Nanobody recognition of a Streptomyces PRC-barrel protein

A surface that mixes charged and nonpolar side chains poses a problem of balance: covering a nonpolar patch releases water, but covering a charge costs hydration that a partner must repay. The site on this PRC-barrel domain-containing protein from Streptomyces is such a surface.

Target sequence: MSDGQSPWVGDLVHDEDTRRRGIVTDVRGGAVWVLRPEWGQGQWASRRPDRLTLIMLREDLRDQV

Starting nanobody (VHH): QVQLQESGGGLVQPGGSLRLSCAASGFTVRSNSLSWVRQAPGEGREWVSDITSGTGRTYYADSVKGRFTIARDNVKNTLYLLMDSLKSDDTAVYYCARRVLDERTLRLIFYWGQGTQVTVSS

This is the structural model for those sequences.
């Protein structure tokens, strides 16, 4: 298993601190996770990757028609 | 044509049970991550449950955890939501959805059904 409990770009997560679901769009300097909501506009950031619960890996969100 | 069609909604008393179905066409339920989302009158959409492609891992909103079960039938190409111990707060239109990440923009693209009404009333 990878030791990466932290989510990566393209993963869908639940941010336990803000109670919001979002896609990780960037990880700045290994310290700041930038998130975009599932729908609508905006973004937010987290410095607490231990509070970002993985919902779906990026690969689970591929179009597989 | 890619379509999702929900059914199985209805009127039920508190404490009752219901099974929602979502018939899929144009893709397979095994190979796609699928979700149930609900919308109560005058409110925004609320995520209910997910099932991932391949492995079939399941996730639930805290408000439904322990009461609802998401399942898929790969033979019938159908997604289910089994709802037990229903409460008035569960009253909503329930939609099944396929979510696909656009790799270029990192935005989710949603494919929705037309929804099925669930009403929990004494």
């Amino acid at each position: 298993m990878s030791d990466g409990q932290s989510p990566w770009v393209g993963d869908l997560v639940h941010d336990e601190d803000t109670r919001r679901r979002g896609i990780v769009t960037d990880v700045r300097g290994g310290a700041v996770w930038v998130l975009r909501p599932e729908w609508g506009q905006g973004q937010w950031a987290s410095r607490r990757p231990d509070r970002l619960t993985l919902i779906m890996l990026r690969e689970d969100l591929r179009d597989q028609v | 044509q890619v379509q999702l069609q929900e059914s199985g909604g209805g009127l039920v008393q508190p404490g009752g049970s219901l099974r929602l179905s979502c018939a899929a066409s144009g893709f397979t339920v095994r190979s796609n991550s699928l979700s149930w989302v609900r919308q109560a009158p005058g409110e925004g959409r609320e995520w209910v449950s997910d099932i991932t492609s391949g492995t079939g891992r399941t996730y639930y909103a805290d408000s439904v955890k322990g009461r609802f079960t998401i399942a898929r039938d790969n033979v019938k190409n159908t997604l289910y939501l089994l709802m037990d111990s229903l409460k008035s707060d569960d009253t909503a239109v329930y939609y099944c959805a396929r979510r696909v990440l656009d790799e270029r923009t990192l935005r989710l693209i949603f494919y929705w059904g037309q929804g099925t009404q669930v009403t929990v009333s004494s």

Every structure and outcome here reflects a computed view of the interface, not a laboratory measurement. Numbering runs sequentially along each chain rather than by antibody convention. Each candidate makes swaps in the baseline, the best binder so far, and is compared with it.

1. With alanine in place of Ser53 and tryptophan in place of Tyr59, both in CDR2, the nanobody is predicted to bind more readily. Position 53 gives up faint contact with target Asp60 and Gln64. Tryptophan, like tyrosine, rests against target Ile55 and hydrogen-bonds to its backbone. The larger ring may cover this strand better, but neither swap can be credited alone. Both enter the baseline.

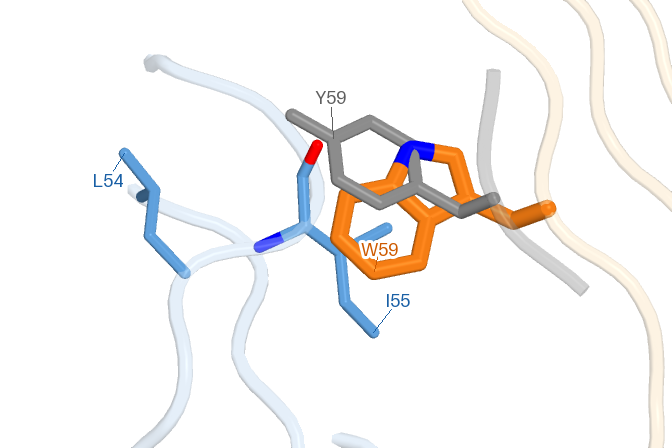
Tryptophan in place of Tyr59 beside target Leu54 and Ile55, with the old side chain gray, the new orange and target residues blue. Only one of the repeated predictions is pictured each time, with dashes for its possible hydrogen bonds; only those that persist from model to model count as bonds in the text.

2. Against the baseline, serine in place of Thr55 (CDR2) with threonine in place of Arg99 (CDR3) likely wins on predicted binding. Position 55 makes no lasting contact either way. Arg99 forms a salt bridge with target Glu38 and meets Met56, but lies near the target's positive Arg21; threonine only grazes target Leu61. Relief of repulsion may outweigh the lost bridge. Both swaps are kept.

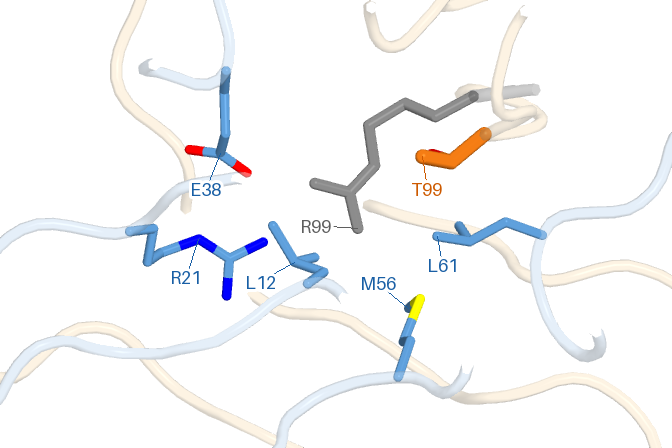
Threonine in place of Arg99, with target Arg21, Glu38, Met56 and Leu61.

3. If we introduce asparagine in place of Asp50 (CDR2) and leucine in place of Tyr111 (CDR3), we expect looser binding. Position 50's salt bridge with target Arg21 becomes a neutral side chain's hydrogen bond, a plausible cost. Position 111 also stops brushing target Asp63, and binder Trp59 loses its backbone bond to target Ile55. The baseline stands.

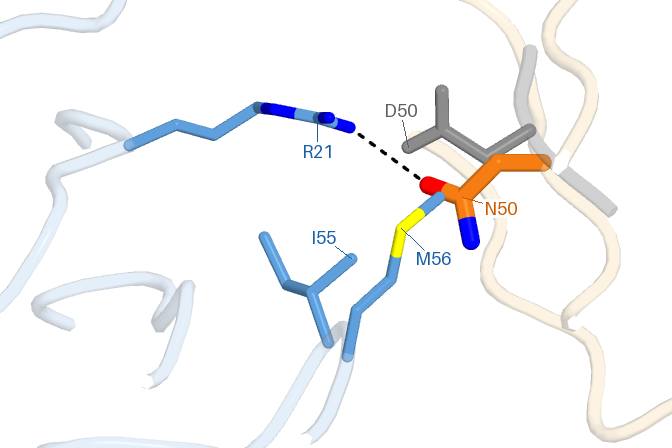
Asparagine in place of Asp50, with target Arg21, Ile55 and Met56.

4. Tryptophan in place of Phe27 (CDR1) and tyrosine in place of Leu106 (CDR3): a worse predicted binder. Position 27 loses its contact with target Val65, while position 106 keeps target Thr25 and adds Val9 and Gly10. Either enlarged side chain could be responsible, and neither is kept.

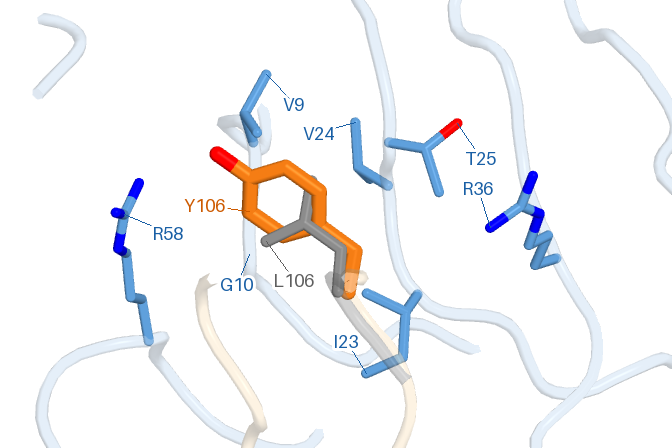
Tyrosine in place of Leu106, with target Val9, Gly10, Thr25 and Arg36.

5. Asparagine in place of Leu101 (CDR3) versus the baseline: far weaker, as modelled. Leucine nestles among target Gly10, Ile23, Arg58 and Leu61, its backbone hydrogen-bonded to that of Leu61. With asparagine, the nanobody cannot be placed reliably, suggesting that this patch needs a nonpolar partner. Leucine stays.

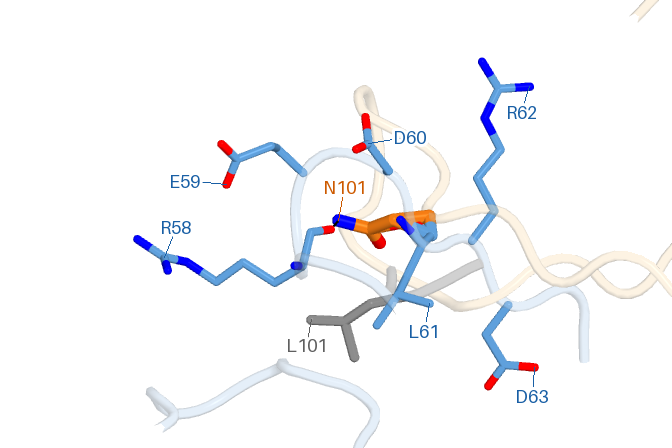
Asparagine in place of Leu101, with the old binder laid onto the new pose, near target Arg58 through Asp63.

6. Given isoleucine in place of Phe110 (CDR3), the nanobody is predicted to bind about as before. Position 110 and binder Val37 both lose contact with target Trp39. New contacts, including a hydrogen bond from binder Trp47 to target Glu38, may compensate. The swap is not kept.

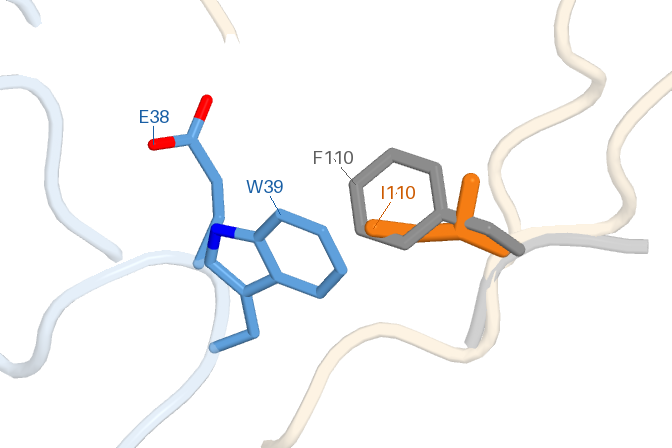
Isoleucine in place of Phe110, with target Glu38 and Trp39.

7. Against the baseline, aspartate in place of Leu101 with valine in place of Leu106 likely loses heavily on predicted binding. No dependable arrangement emerges to replace Leu101's contacts around target Ile23 and Leu61, or Leu106's with target Thr25. Burying a charge at 101 is the probable difficulty, given the asparagine result, though valine may contribute. Both are dropped.

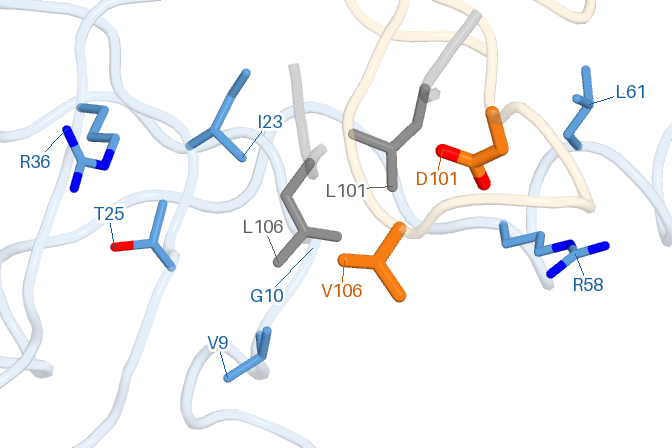
Aspartate in place of Leu101 and valine in place of Leu106, with target Ile23, Thr25, Arg58 and Leu61.

8. If we introduce valine in place of Thr52 (CDR2), we expect tighter binding. Threonine only skims target Ile55, Met56 and Asp60, whereas valine settles against Met56 and Asp60. Trading a hydroxyl for a methyl preserves the shape and presumably suits the nonpolar methionine. Val52 joins the baseline.

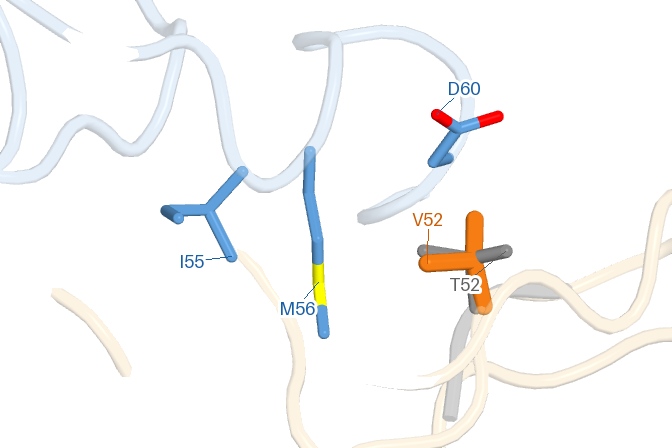
Valine in place of Thr52, with target Ile55, Met56 and Asp60.

9. Arginine in place of Ser31 (CDR1): essentially no change in predicted binding. A glancing contact with target Gln64 becomes a hydrogen bond, perhaps worth little more than the bonds to water it replaces. Serine stays.

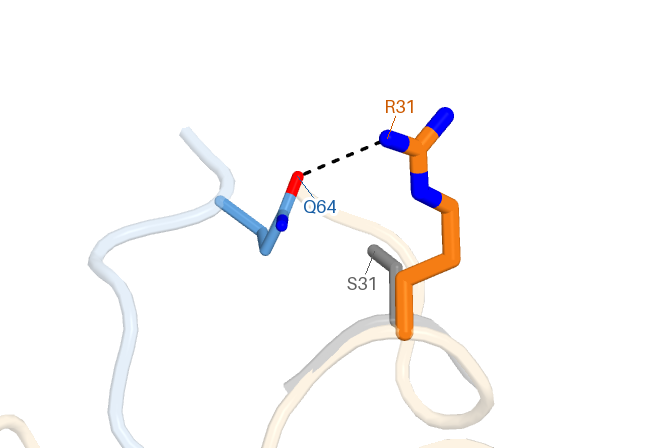
Arginine in place of Ser31, with target Gln64.

10. Asparagine in place of Val100 (CDR3) versus the baseline: weaker, as computed. Asparagine retains contact with target Asp63 and adds hydrogen bonds to the backbone of target Leu61 and Arg62, but binder Val2 and Arg98 lose target Val65. The new bonds may not repay that loss and the amide's dehydration. Valine stays.

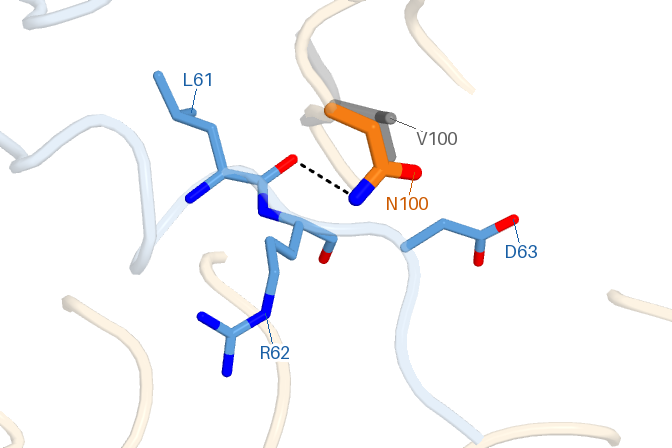
Asparagine in place of Val100, with target Leu61, Arg62 and Asp63.

11. Carrying threonine in place of Ser31, the nanobody is predicted to bind much as before. Both small hydroxyl side chains merely brush target Gln64, consistent with a tolerant position. The baseline is unchanged.

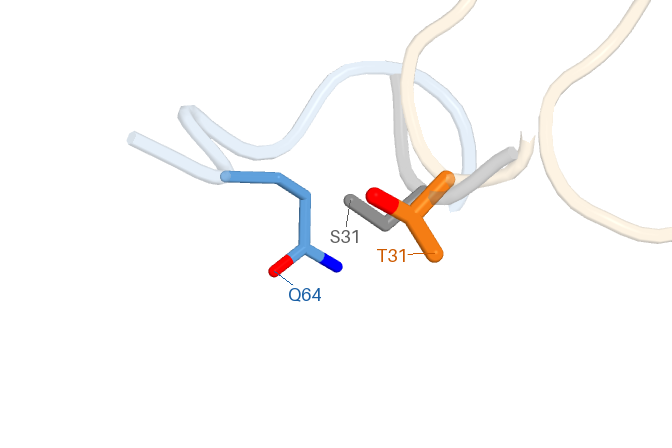
Threonine in place of Ser31, with target Gln64.

12. Against the baseline, tyrosine in place of Val52 with aspartate in place of Leu106 likely loses by a wide margin on predicted binding. Val52 lies against target Met56 and Asp60; Leu106 covers target Val9 and Thr25, its backbone bonding to Arg36. The candidate has no trustworthy placement, so crowding at 52 and misplaced charge at 106 remain conjectures. Neither swap is kept.

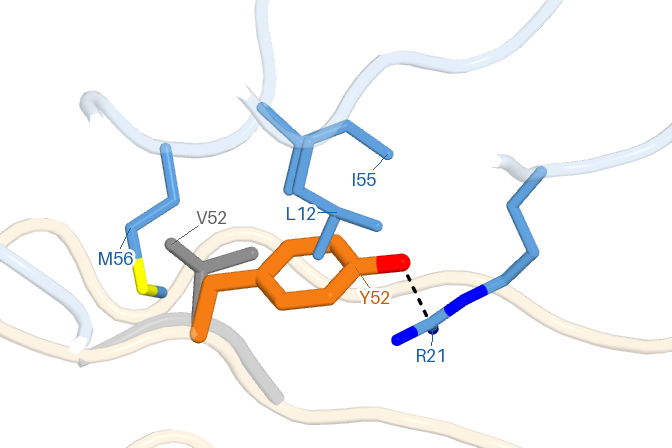
Tyrosine in place of Val52, with the old binder laid onto the new pose, near target Leu12, Arg21, Ile55 and Met56.

13. If we introduce isoleucine in place of Thr99, we expect tighter binding. Where threonine scarcely reaches target Leu61, isoleucine fits against both Leu61 and Met56. The longer hydrocarbon appears to fill nonpolar space without bringing charge near target Arg21. Ile99 enters the baseline.

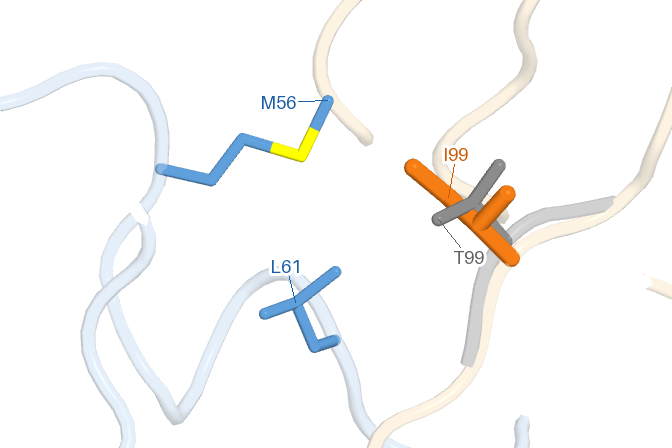
Isoleucine in place of Thr99, with target Met56 and Leu61.

14. Tyrosine in place of Trp59 and arginine in place of Ile99: a far worse predicted binder. Tyrosine still meets target Ile55 but loses the backbone hydrogen bond and the contact with target Thr53. Arginine regains the bridge to target Glu38, yet gives up Leu61 and again approaches Arg21. Both reversions may contribute, and both are dropped.

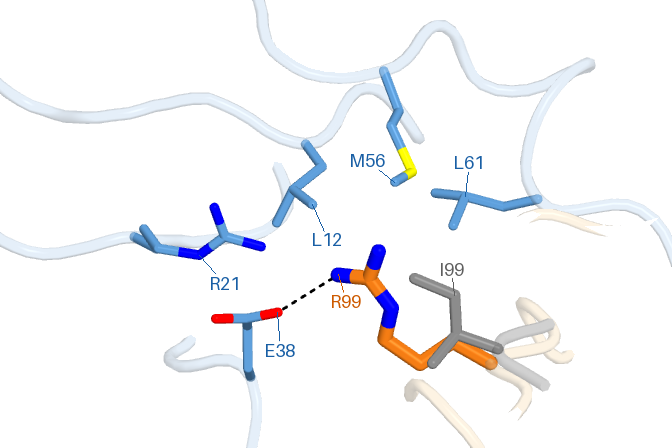
Arginine in place of Ile99, with target Arg21, Glu38, Met56 and Leu61.

15. Tryptophan in place of Asp50 and glutamine in place of Trp59 versus the baseline: weaker, as modelled. Trp50 spreads over target Arg21, Ile55 and Met56 but forfeits the salt bridge. Gln59 keeps the backbone bond to target Ile55 but loses Thr53. Bulk may be a poor substitute for charge pairing, although the effects cannot be separated. The baseline stands.

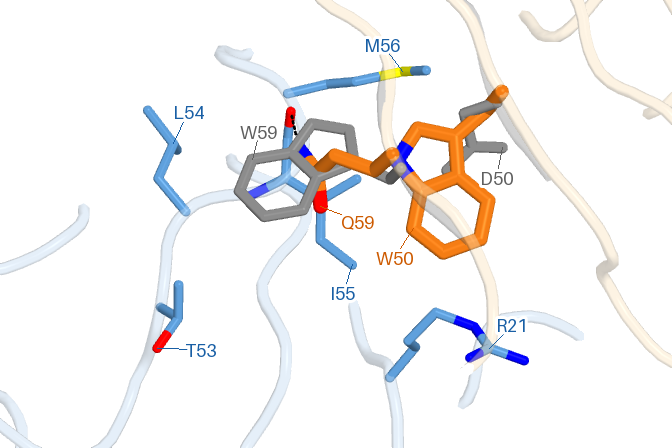
Tryptophan in place of Asp50 and glutamine in place of Trp59, with target Arg21, Thr53, Ile55 and Met56.

16. With glycine in place of Ser33 (CDR1), the nanobody is predicted to bind less readily. Serine touches target Met56 and hydrogen-bonds to the backbone of target Asp60. Glycine, lacking a side chain, hardly reaches either, which probably explains the decline. Serine stays.

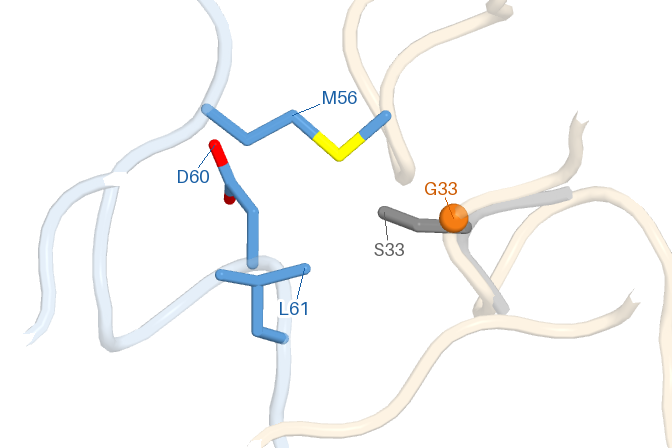
Glycine in place of Ser33, with target Met56, Asp60 and Leu61.

17. Against the baseline, lysine in place of Arg107 (CDR3) likely ties on predicted binding. Both lie against target Arg36. Lysine avoids the close approach of like charges but loses a hydrogen bond to the backbone of target Gly40, and these changes may cancel. Arginine stays.

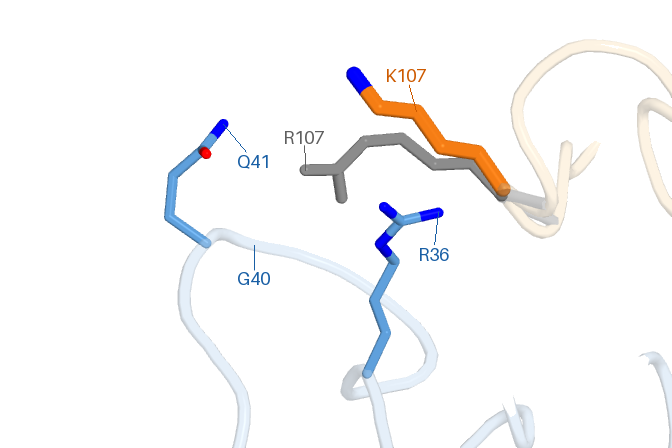
Lysine in place of Arg107, with target Arg36, Gly40 and Gln41.

The best design is candidate 13, carrying Val52, Ala53, Ser55, Trp59 and Ile99. Its interface is modelled with confidence, and its predicted binding is far better than the starting nanobody's.

Final sequence: QVQLQESGGGLVQPGGSLRLSCAASGFTVRSNSLSWVRQAPGEGREWVSDIVAGSGRTWYADSVKGRFTIARDNVKNTLYLLMDSLKSDDTAVYYCARIVLDERTLRLIFYWGQGTQVTVSS

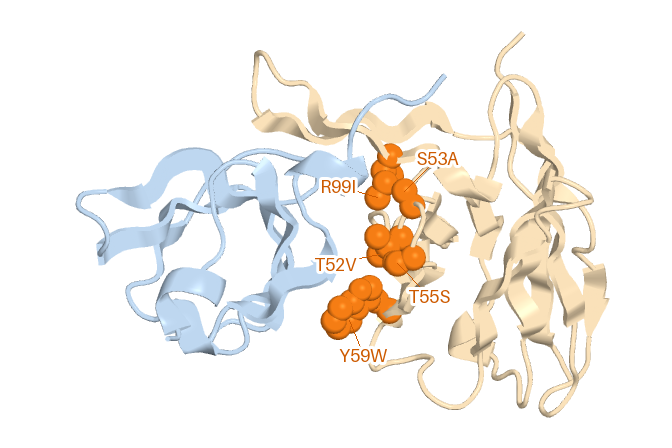
The final complex, with the target pale blue, the binder pale orange and side chains that differ from the start as orange spheres.

The predictions favor aliphatic side chains against the target's Ile23, Met56 and Leu61: binder Leu101, Ile99 and Val52, each supported by a single swap. Valine is also preferred to asparagine at 100, and Ser33 supplies a small hydrogen-bond donor to the target backbone. Paired swaps suggest, less firmly, an acid at 50 facing target Arg21, tryptophan at 59 along target Ile55, and leucine at 106. Binder positions 31, 107 and 110 tolerate the alternatives tried.

The predictions disfavor polar or charged side chains at 101 most clearly, and probably also positive charge at 99 and a bulky ring at 52. An added hydrogen bond or salt bridge is not expected to help here when it comes at the expense of close nonpolar contact.